Researcher: How does a binder grip a surface where greasy loop side chains lie beside a helix studded with charges? That is the problem at this site on Bet v 1-A, the major birch pollen allergen.

The target sequence is: MGVFNYETETTSVIPAARLFKAFILDGDNLFPKVAPQAISSVENIEGNGGPGTIKKISFPEGFPFKYVKDRVDEVDHTNFKYNYSVIEGGPIGDTLEKISNEIKIVATPDGGSILKISNKYHTKGDHEVKAEQVKASKEMGETLLRAVESYLLAHSDAYN

The starting minibinder, 83 residues long, is: MDEEMKESFKKLAKILRKKAEEEGNPDSLLLKKDDPYAAIVRMFKLLMKAFFGIEVEAEETPDGDILVKFTDEDVNHNLKPIN

In silico complex, binder last:
Amino acid sequence: MGVFNYETETTSVIPAARLFKAFILDGDNLFPKVAPQAISSVENIEGNGGPGTIKKISFPEGFPFKYVKDRVDEVDHTNFKYNYSVIEGGPIGDTLEKISNEIKIVATPDGGSILKISNKYHTKGDHEVKAEQVKASKEMGETLLRAVESYLLAHSDAYN
Amino acid sequence: MDEEMKESFKKLAKILRKKAEEEGNPDSLLLKKDDPYAAIVRMFKLLMKAFFGIEVEAEETPDGDILVKFTDEDVNHNLKPIN
């Protein structure tokens, strides 16, 4: 019944186009490789990566959740925008219907980038979103971003 | 506490205790801020608070490292929840 919107920005030293290719377009392959303690696997259940694609993200042992399913909502290669929704697993259930996420990567004058992120929590009934849940989601995103960033810095020929 | 999340908590605690023993300090573990398990512990602490109101005892230092302490009372849980 409610929609709770949270916006944040974070920065990277990686150029926007390169970061979009690695972090957004090839995250399915890269996340398990560079952050195996956070992502065990990413599997396409349906679709080929475009809007409507369903992905199952599985987490390793010792992680709070076993899996989530994401639906790709929009991929904009020109403006480096990526929108997706968490629709099953993880926090989705009796209190939370879905989480709609928007990421835009913007080039900065220093050669790096800014990631502008919006998260919309769609709750069931009168349920509210705890600040700790939002912060946990930010922690996961930051962990994946920094792992990919480190990989790109160590592999100058990748994703150019 | 959800049985699935309780089981995951036990698995995490076992992993961390083994890591502490391998480092020669069976009573505690310092997870550097860039250790992937530091982020996992932070996320667990946040989620246990959010969903169950349980405060997991893991202390973040000013530098972003995580200090985890183990007790014999928590032989089945190496990290104590605060109920």

Modeller: It has to cover nonpolar surface while leaving polar groups with partners or water. The binder's first helix lies along the target loop from Glu61 to Lys66, and its second sits between that loop and the target helix spanning Glu132 to Thr143. All structures and binding effects here are computed predictions, not experimental findings.

Researcher: Take the starting design as the incumbent. With Leu12→Ser in its first helix, is binding tightened or loosened?

Modeller: Seemingly neither, as modelled. Leucine rests against target Gly62, whereas serine hydrogen-bonds to that residue's backbone. Binder Met48 gains contact with target Pro64, while binder Met43 and Phe44 lose target Phe63. These changes may cancel, and the incumbent stays.

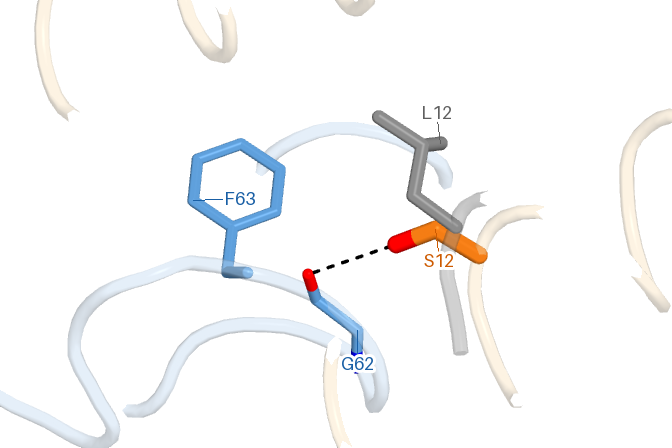
Leu12→Ser beside target Gly62 and Phe63, with the old side chain gray, the new one orange and target residues blue. Throughout, dashed lines are the polar contacts of just the one model drawn; the discussion ignores those that don't recur across predictions.

Researcher: Does Arg42→Met, in the second helix, sacrifice binding strength?

Modeller: Yes, predicted strength is sacrificed. Arginine lies against target Glu139 and forms a salt bridge with it. Uncharged methionine finds no lasting contact, and binder Met43 also loses Glu139. The missing charge pair is the likely cost.

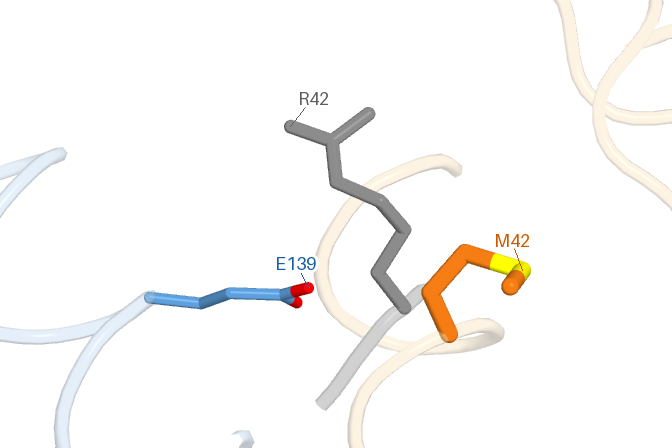
Arg42→Met shown with target Glu139.

Researcher: Does the Leu47→Phe candidate bind more tightly than the incumbent?

Modeller: No, less tightly in the prediction. Both side chains reach from the second helix to target Pro64, Phe65 and Ala136, but binder Arg42 stops packing against target Glu139. The larger ring may shift how the helix sits.

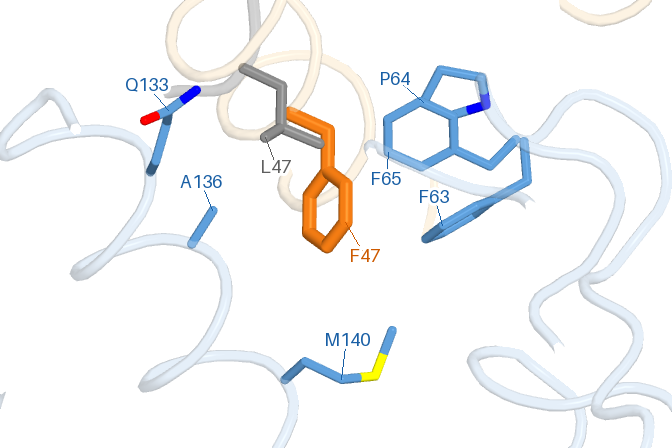
Leu47→Phe among target Phe63, Pro64, Phe65, Gln133, Ala136 and Met140.

Researcher: How does Leu46→Gly, next door, fare against the incumbent?

Modeller: It is predicted to fare worse. Leucine covers Glu132, Lys135 and Ala136 on the target helix, while glycine only grazes Glu132. Even charged residues have carbon stems to pack against, so lost coverage probably matters. Glycine may also destabilize the binder's helix.

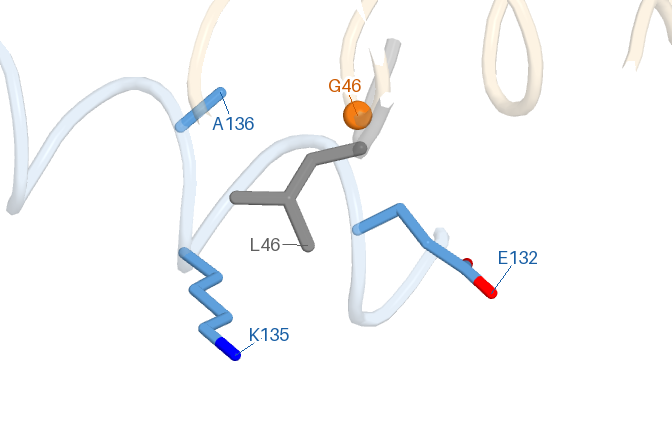
Leu46→Gly opposite target Glu132, Lys135 and Ala136.

Researcher: Does Met43→His help or hurt?

Modeller: It hurts predicted binding. From the second helix, methionine touches target Phe63, Glu139 and Met140. Histidine keeps those partners and adds a hydrogen bond to the Met140 backbone. That bond may not repay the cost of taking a polar ring out of water.

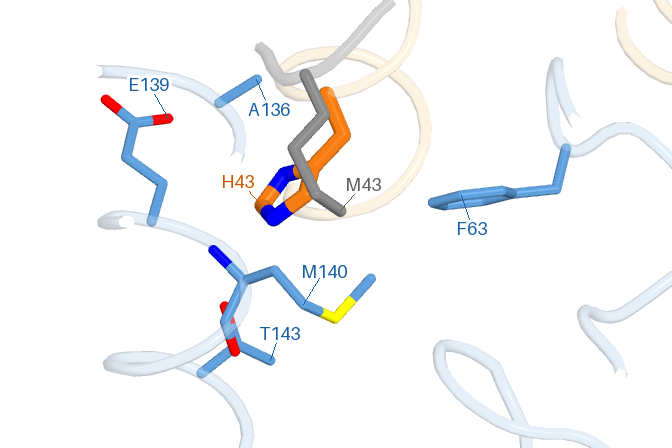
Met43→His with target Phe63, Ala136, Glu139, Met140 and Thr143.

Researcher: Tell me whether Ala39→Ser gains or loses affinity.

Modeller: Neither; computed affinity is about unchanged. Either small side chain, early in the second helix, sits against target Thr143. The hydroxyl seems tolerated without adding anything, so alanine stays.

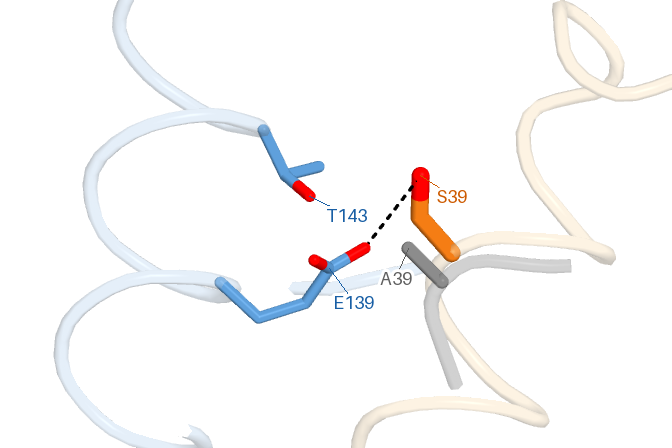
Ala39→Ser near target Glu139 and Thr143.

Researcher: With Arg42→Tyr, is binding tightened or loosened?

Modeller: Loosened, by the look of the prediction. Tyrosine still leans on target Glu139 but cannot form arginine's salt bridge, and binder Met43 loses target Phe63. Simply touching the glutamate appears insufficient.

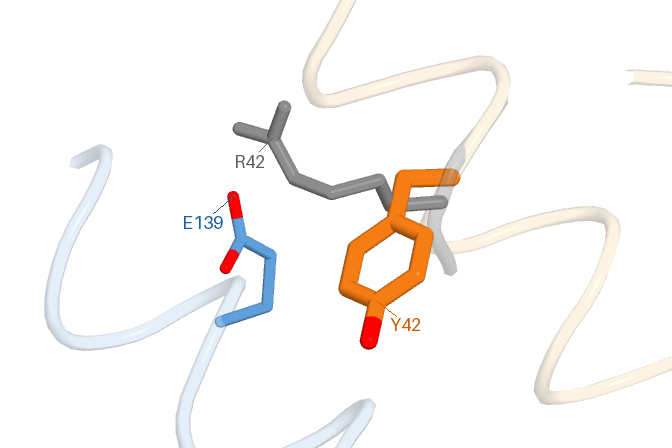
Arg42→Tyr alongside target Glu139.

Researcher: Does Arg42→His sacrifice binding strength?

Modeller: Yes, modelled strength drops. A hydrogen bond to target Glu139 replaces arginine's packing and salt bridge. Histidine is shorter and mostly neutral. Taken with methionine and tyrosine, this suggests that the position needs a positive charge with reach.

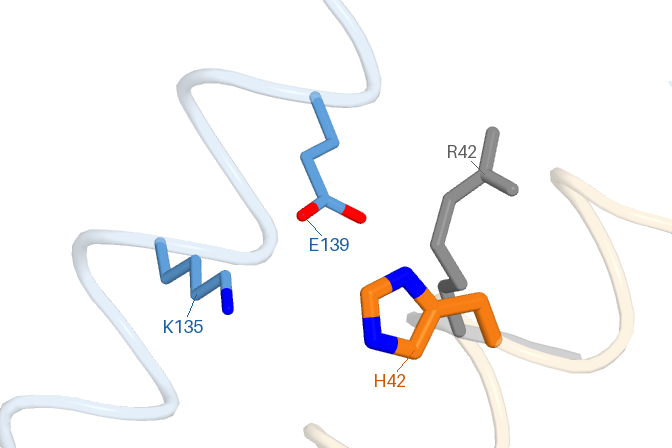
Arg42→His with target Lys135 and Glu139.

Researcher: Does the Leu46→Phe candidate bind more tightly than the incumbent?

Modeller: No, it is predicted to bind far less tightly. No reliable bound arrangement emerges, so there are no new contacts to interpret. Perhaps the rigid ring cannot fit where leucine meets target Glu132, Lys135 and Ala136. Since glycine also loses, an intermediate size seems preferred.

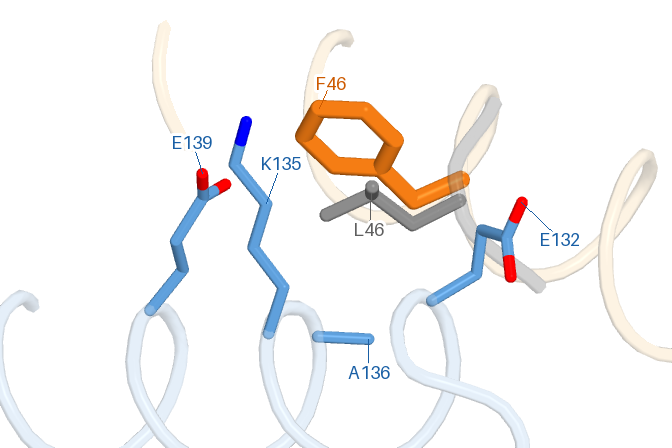
Leu46→Phe with target Glu132, Lys135, Ala136 and Glu139.

Researcher: How does Met43→Phe compare with the incumbent?

Modeller: It fares worse in the prediction. Phenylalanine keeps target Phe63 and Met140 and adds Pro64 and Ala136, but gives up Glu139. A nonpolar ring loses as the polar one does, so methionine's slender, flexible shape may be what suits this space.

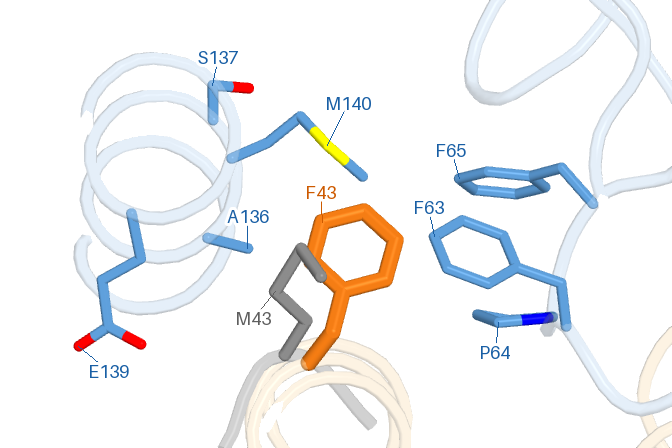
Met43→Phe amid target residues including Phe63, Pro64, Ala136, Glu139 and Met140.

Researcher: Does Ile40→Met, also in the second helix, help or hurt?

Modeller: Neither, as computed. Isoleucine nestles against target Gln37 and Phe63, whereas methionine only brushes those and Glu61. Binder Ile15, Leu47 and Met48 pick up target Glu61, Phe63 and Pro64 respectively, while binder Ser8 loses its hydrogen bond to the Phe63 backbone. The trade looks even, and isoleucine stays.

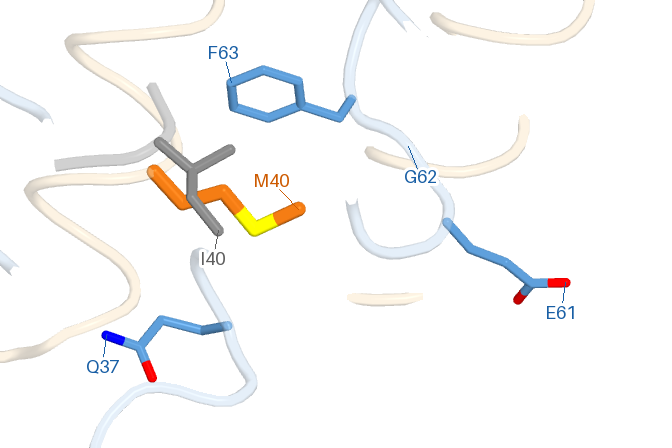
Ile40→Met near target Gln37, Glu61, Gly62 and Phe63.

Researcher: Tell me whether Ser8→Asn, in the first helix, gains or loses affinity.

Modeller: It gains predicted affinity and becomes the incumbent. Serine hydrogen-bonds to the backbone of target Phe63. Asparagine bonds to the backbones of both Phe63 and Pro64, and rests against Pro64. Its longer amide plausibly reaches the loop's exposed backbone better. Elsewhere, binder Phe44 gains target Gly62, and binder Ala50 loses target Glu132.

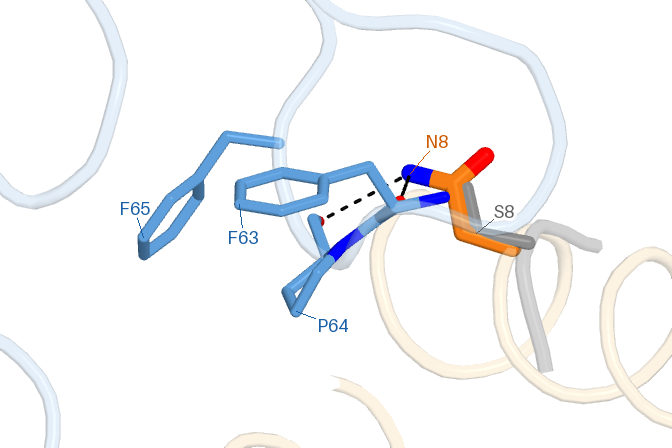
Ser8→Asn beside target Phe63, Pro64 and Phe65.

Researcher: With Asp2→Glu added to that design, is binding tightened or loosened?

Modeller: Tightened greatly, according to the prediction. Neither residue, at the start of the first helix, holds a steady contact with the target. Binder Ala50 regains target Glu132, binder Asn8 loses its bond to target Phe63, and binder Lys11 leaves target Glu61. These contacts don't explain the gain, though glutamate does generally favor helices more than aspartate. The incumbent now carries Asp2→Glu + Ser8→Asn.

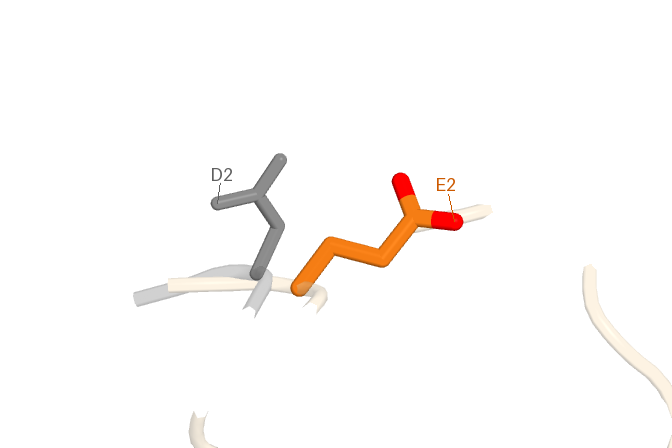
Asp2→Glu, with no target residue close enough to be drawn.

Researcher: Does Pro36→Gln sacrifice binding strength?

Modeller: Yes, a great deal of predicted strength. Both residues touch target Gln37, but binder Tyr37 and Ile40 lose it, and binder Arg42 no longer packs against target Glu139. Binder Met1 gains target Phe65 and Pro91, and binder Met43 gains target Pro64, apparently without compensating. Proline's rigidity may set the start of the second helix and position its neighbors.

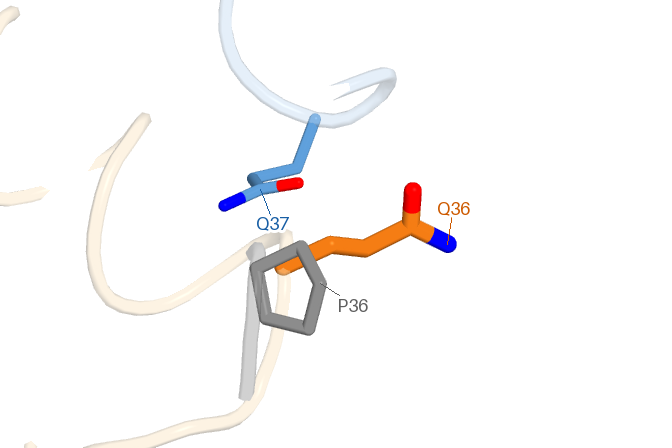
Pro36→Gln beside target Gln37, with the old binder laid onto the new pose.

Researcher: Does the Met43→Trp candidate bind more tightly than the incumbent?

Modeller: No, far less tightly, as modelled. Tryptophan retains target Phe63 and Met140 and reaches Ala38, while binder Phe51 gains target Pro91. However, binder Tyr37 and Ile40 come away from target Gln37, and binder Arg42 loses its packing against target Glu139. The bulky ring may wedge that end of the helix outward.

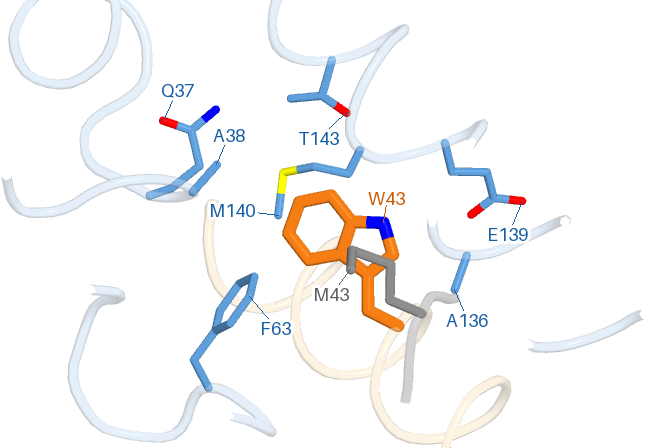
Met43→Trp among target residues including Gln37, Ala38, Phe63, Glu139 and Met140.

Researcher: How does Asn8→Tyr fare against the incumbent?

Modeller: It is predicted to fare far worse. Asparagine hydrogen-bonds to the backbone of target Pro64, but the tyrosine candidate has no trustworthy placement on the target. Serine and asparagine both fit here, so a large ring may crowd the loop, though no contacts confirm this.

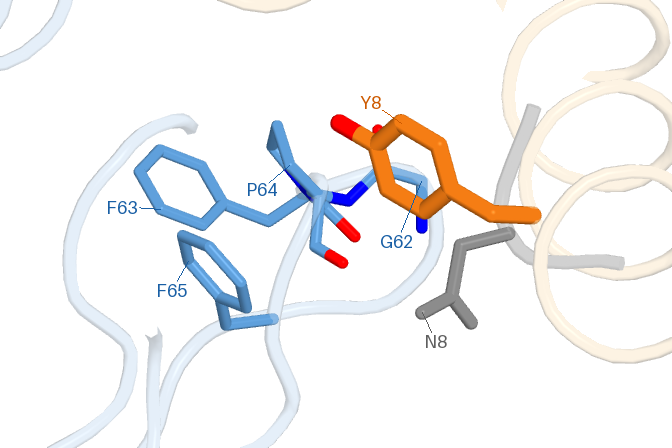
Asn8→Tyr laid onto the earlier design's pose, with target Gly62, Phe63, Pro64 and Phe65.

Researcher: Does Leu47→Phe help or hurt now that the binder has Glu2 and Asn8?

Modeller: It hurts predicted binding badly. The ring again keeps leucine's target partners, Pro64, Phe65 and Ala136. Binder Asn8 recovers its bond to target Phe63, and binder Lys11 and Phe51 touch target Glu61 and Pro91 respectively, while binder Phe44 loses target Gly62. The contacts hardly explain so large a drop, but losing in both backgrounds suggests a shape mismatch.

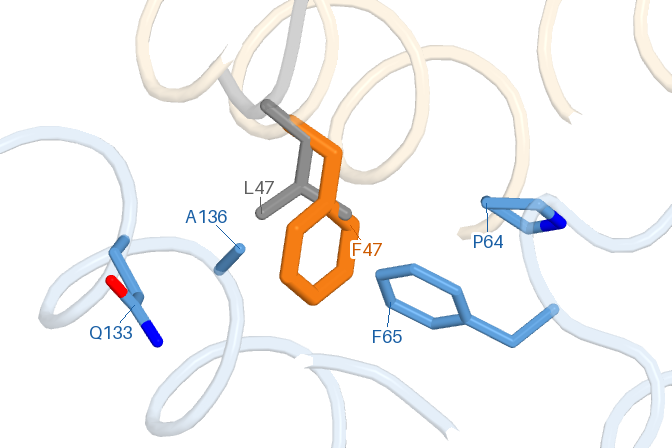
Leu47→Phe with target Pro64, Phe65, Gln133 and Ala136.

Researcher: Which design comes out best overall?

Modeller: The one carrying Asp2→Glu + Ser8→Asn, which has a confidently modelled interface and is predicted to bind far better than the start.

Its sequence is: MEEEMKENFKKLAKILRKKAEEEGNPDSLLLKKDDPYAAIVRMFKLLMKAFFGIEVEAEETPDGDILVKFTDEDVNHNLKPIN

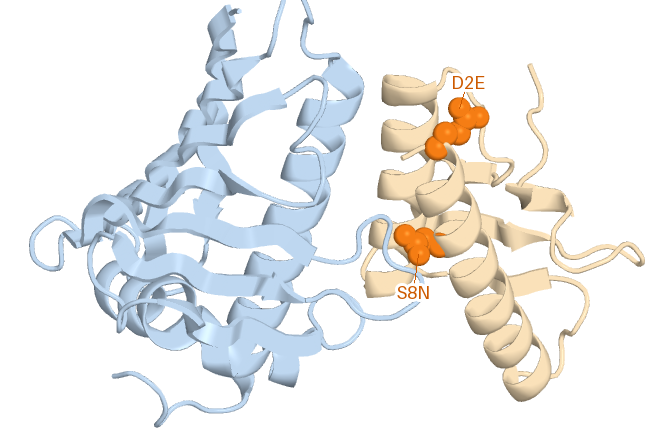
The whole final complex, with the target pale blue, the binder pale orange and the side chains from Asp2→Glu + Ser8→Asn as orange spheres.

Researcher: What does this target want from a binder?

Modeller: The predictions favor a second helix with medium-sized, nonaromatic side chains at its center: Met43 against target Phe63 and Met140, Leu46 along the target helix, and Leu47 against target Pro64, Phe65 and Ala136. Binder Phe44 also covers the loop, though no edit tests it.

Around that core, they favor a long positive side chain, binder Arg42, paired with target Glu139. Binder Lys49 makes a similar, untested salt bridge with target Glu132. They also favor proline at binder position 36 beside target Gln37, a compact amide at position 8 for the loop backbone, and glutamate at position 2, for reasons the contacts leave open. Binder positions 12 and 39 tolerate serine, and 40 tolerates methionine.

The predictions argue against rings at binder positions 8, 43, 46 and 47, glycine at 46, glutamine at 36, and removing the charge at 42. Extra contacts alone are a poor guide here, since larger side chains can touch more of the target and still weaken predicted binding.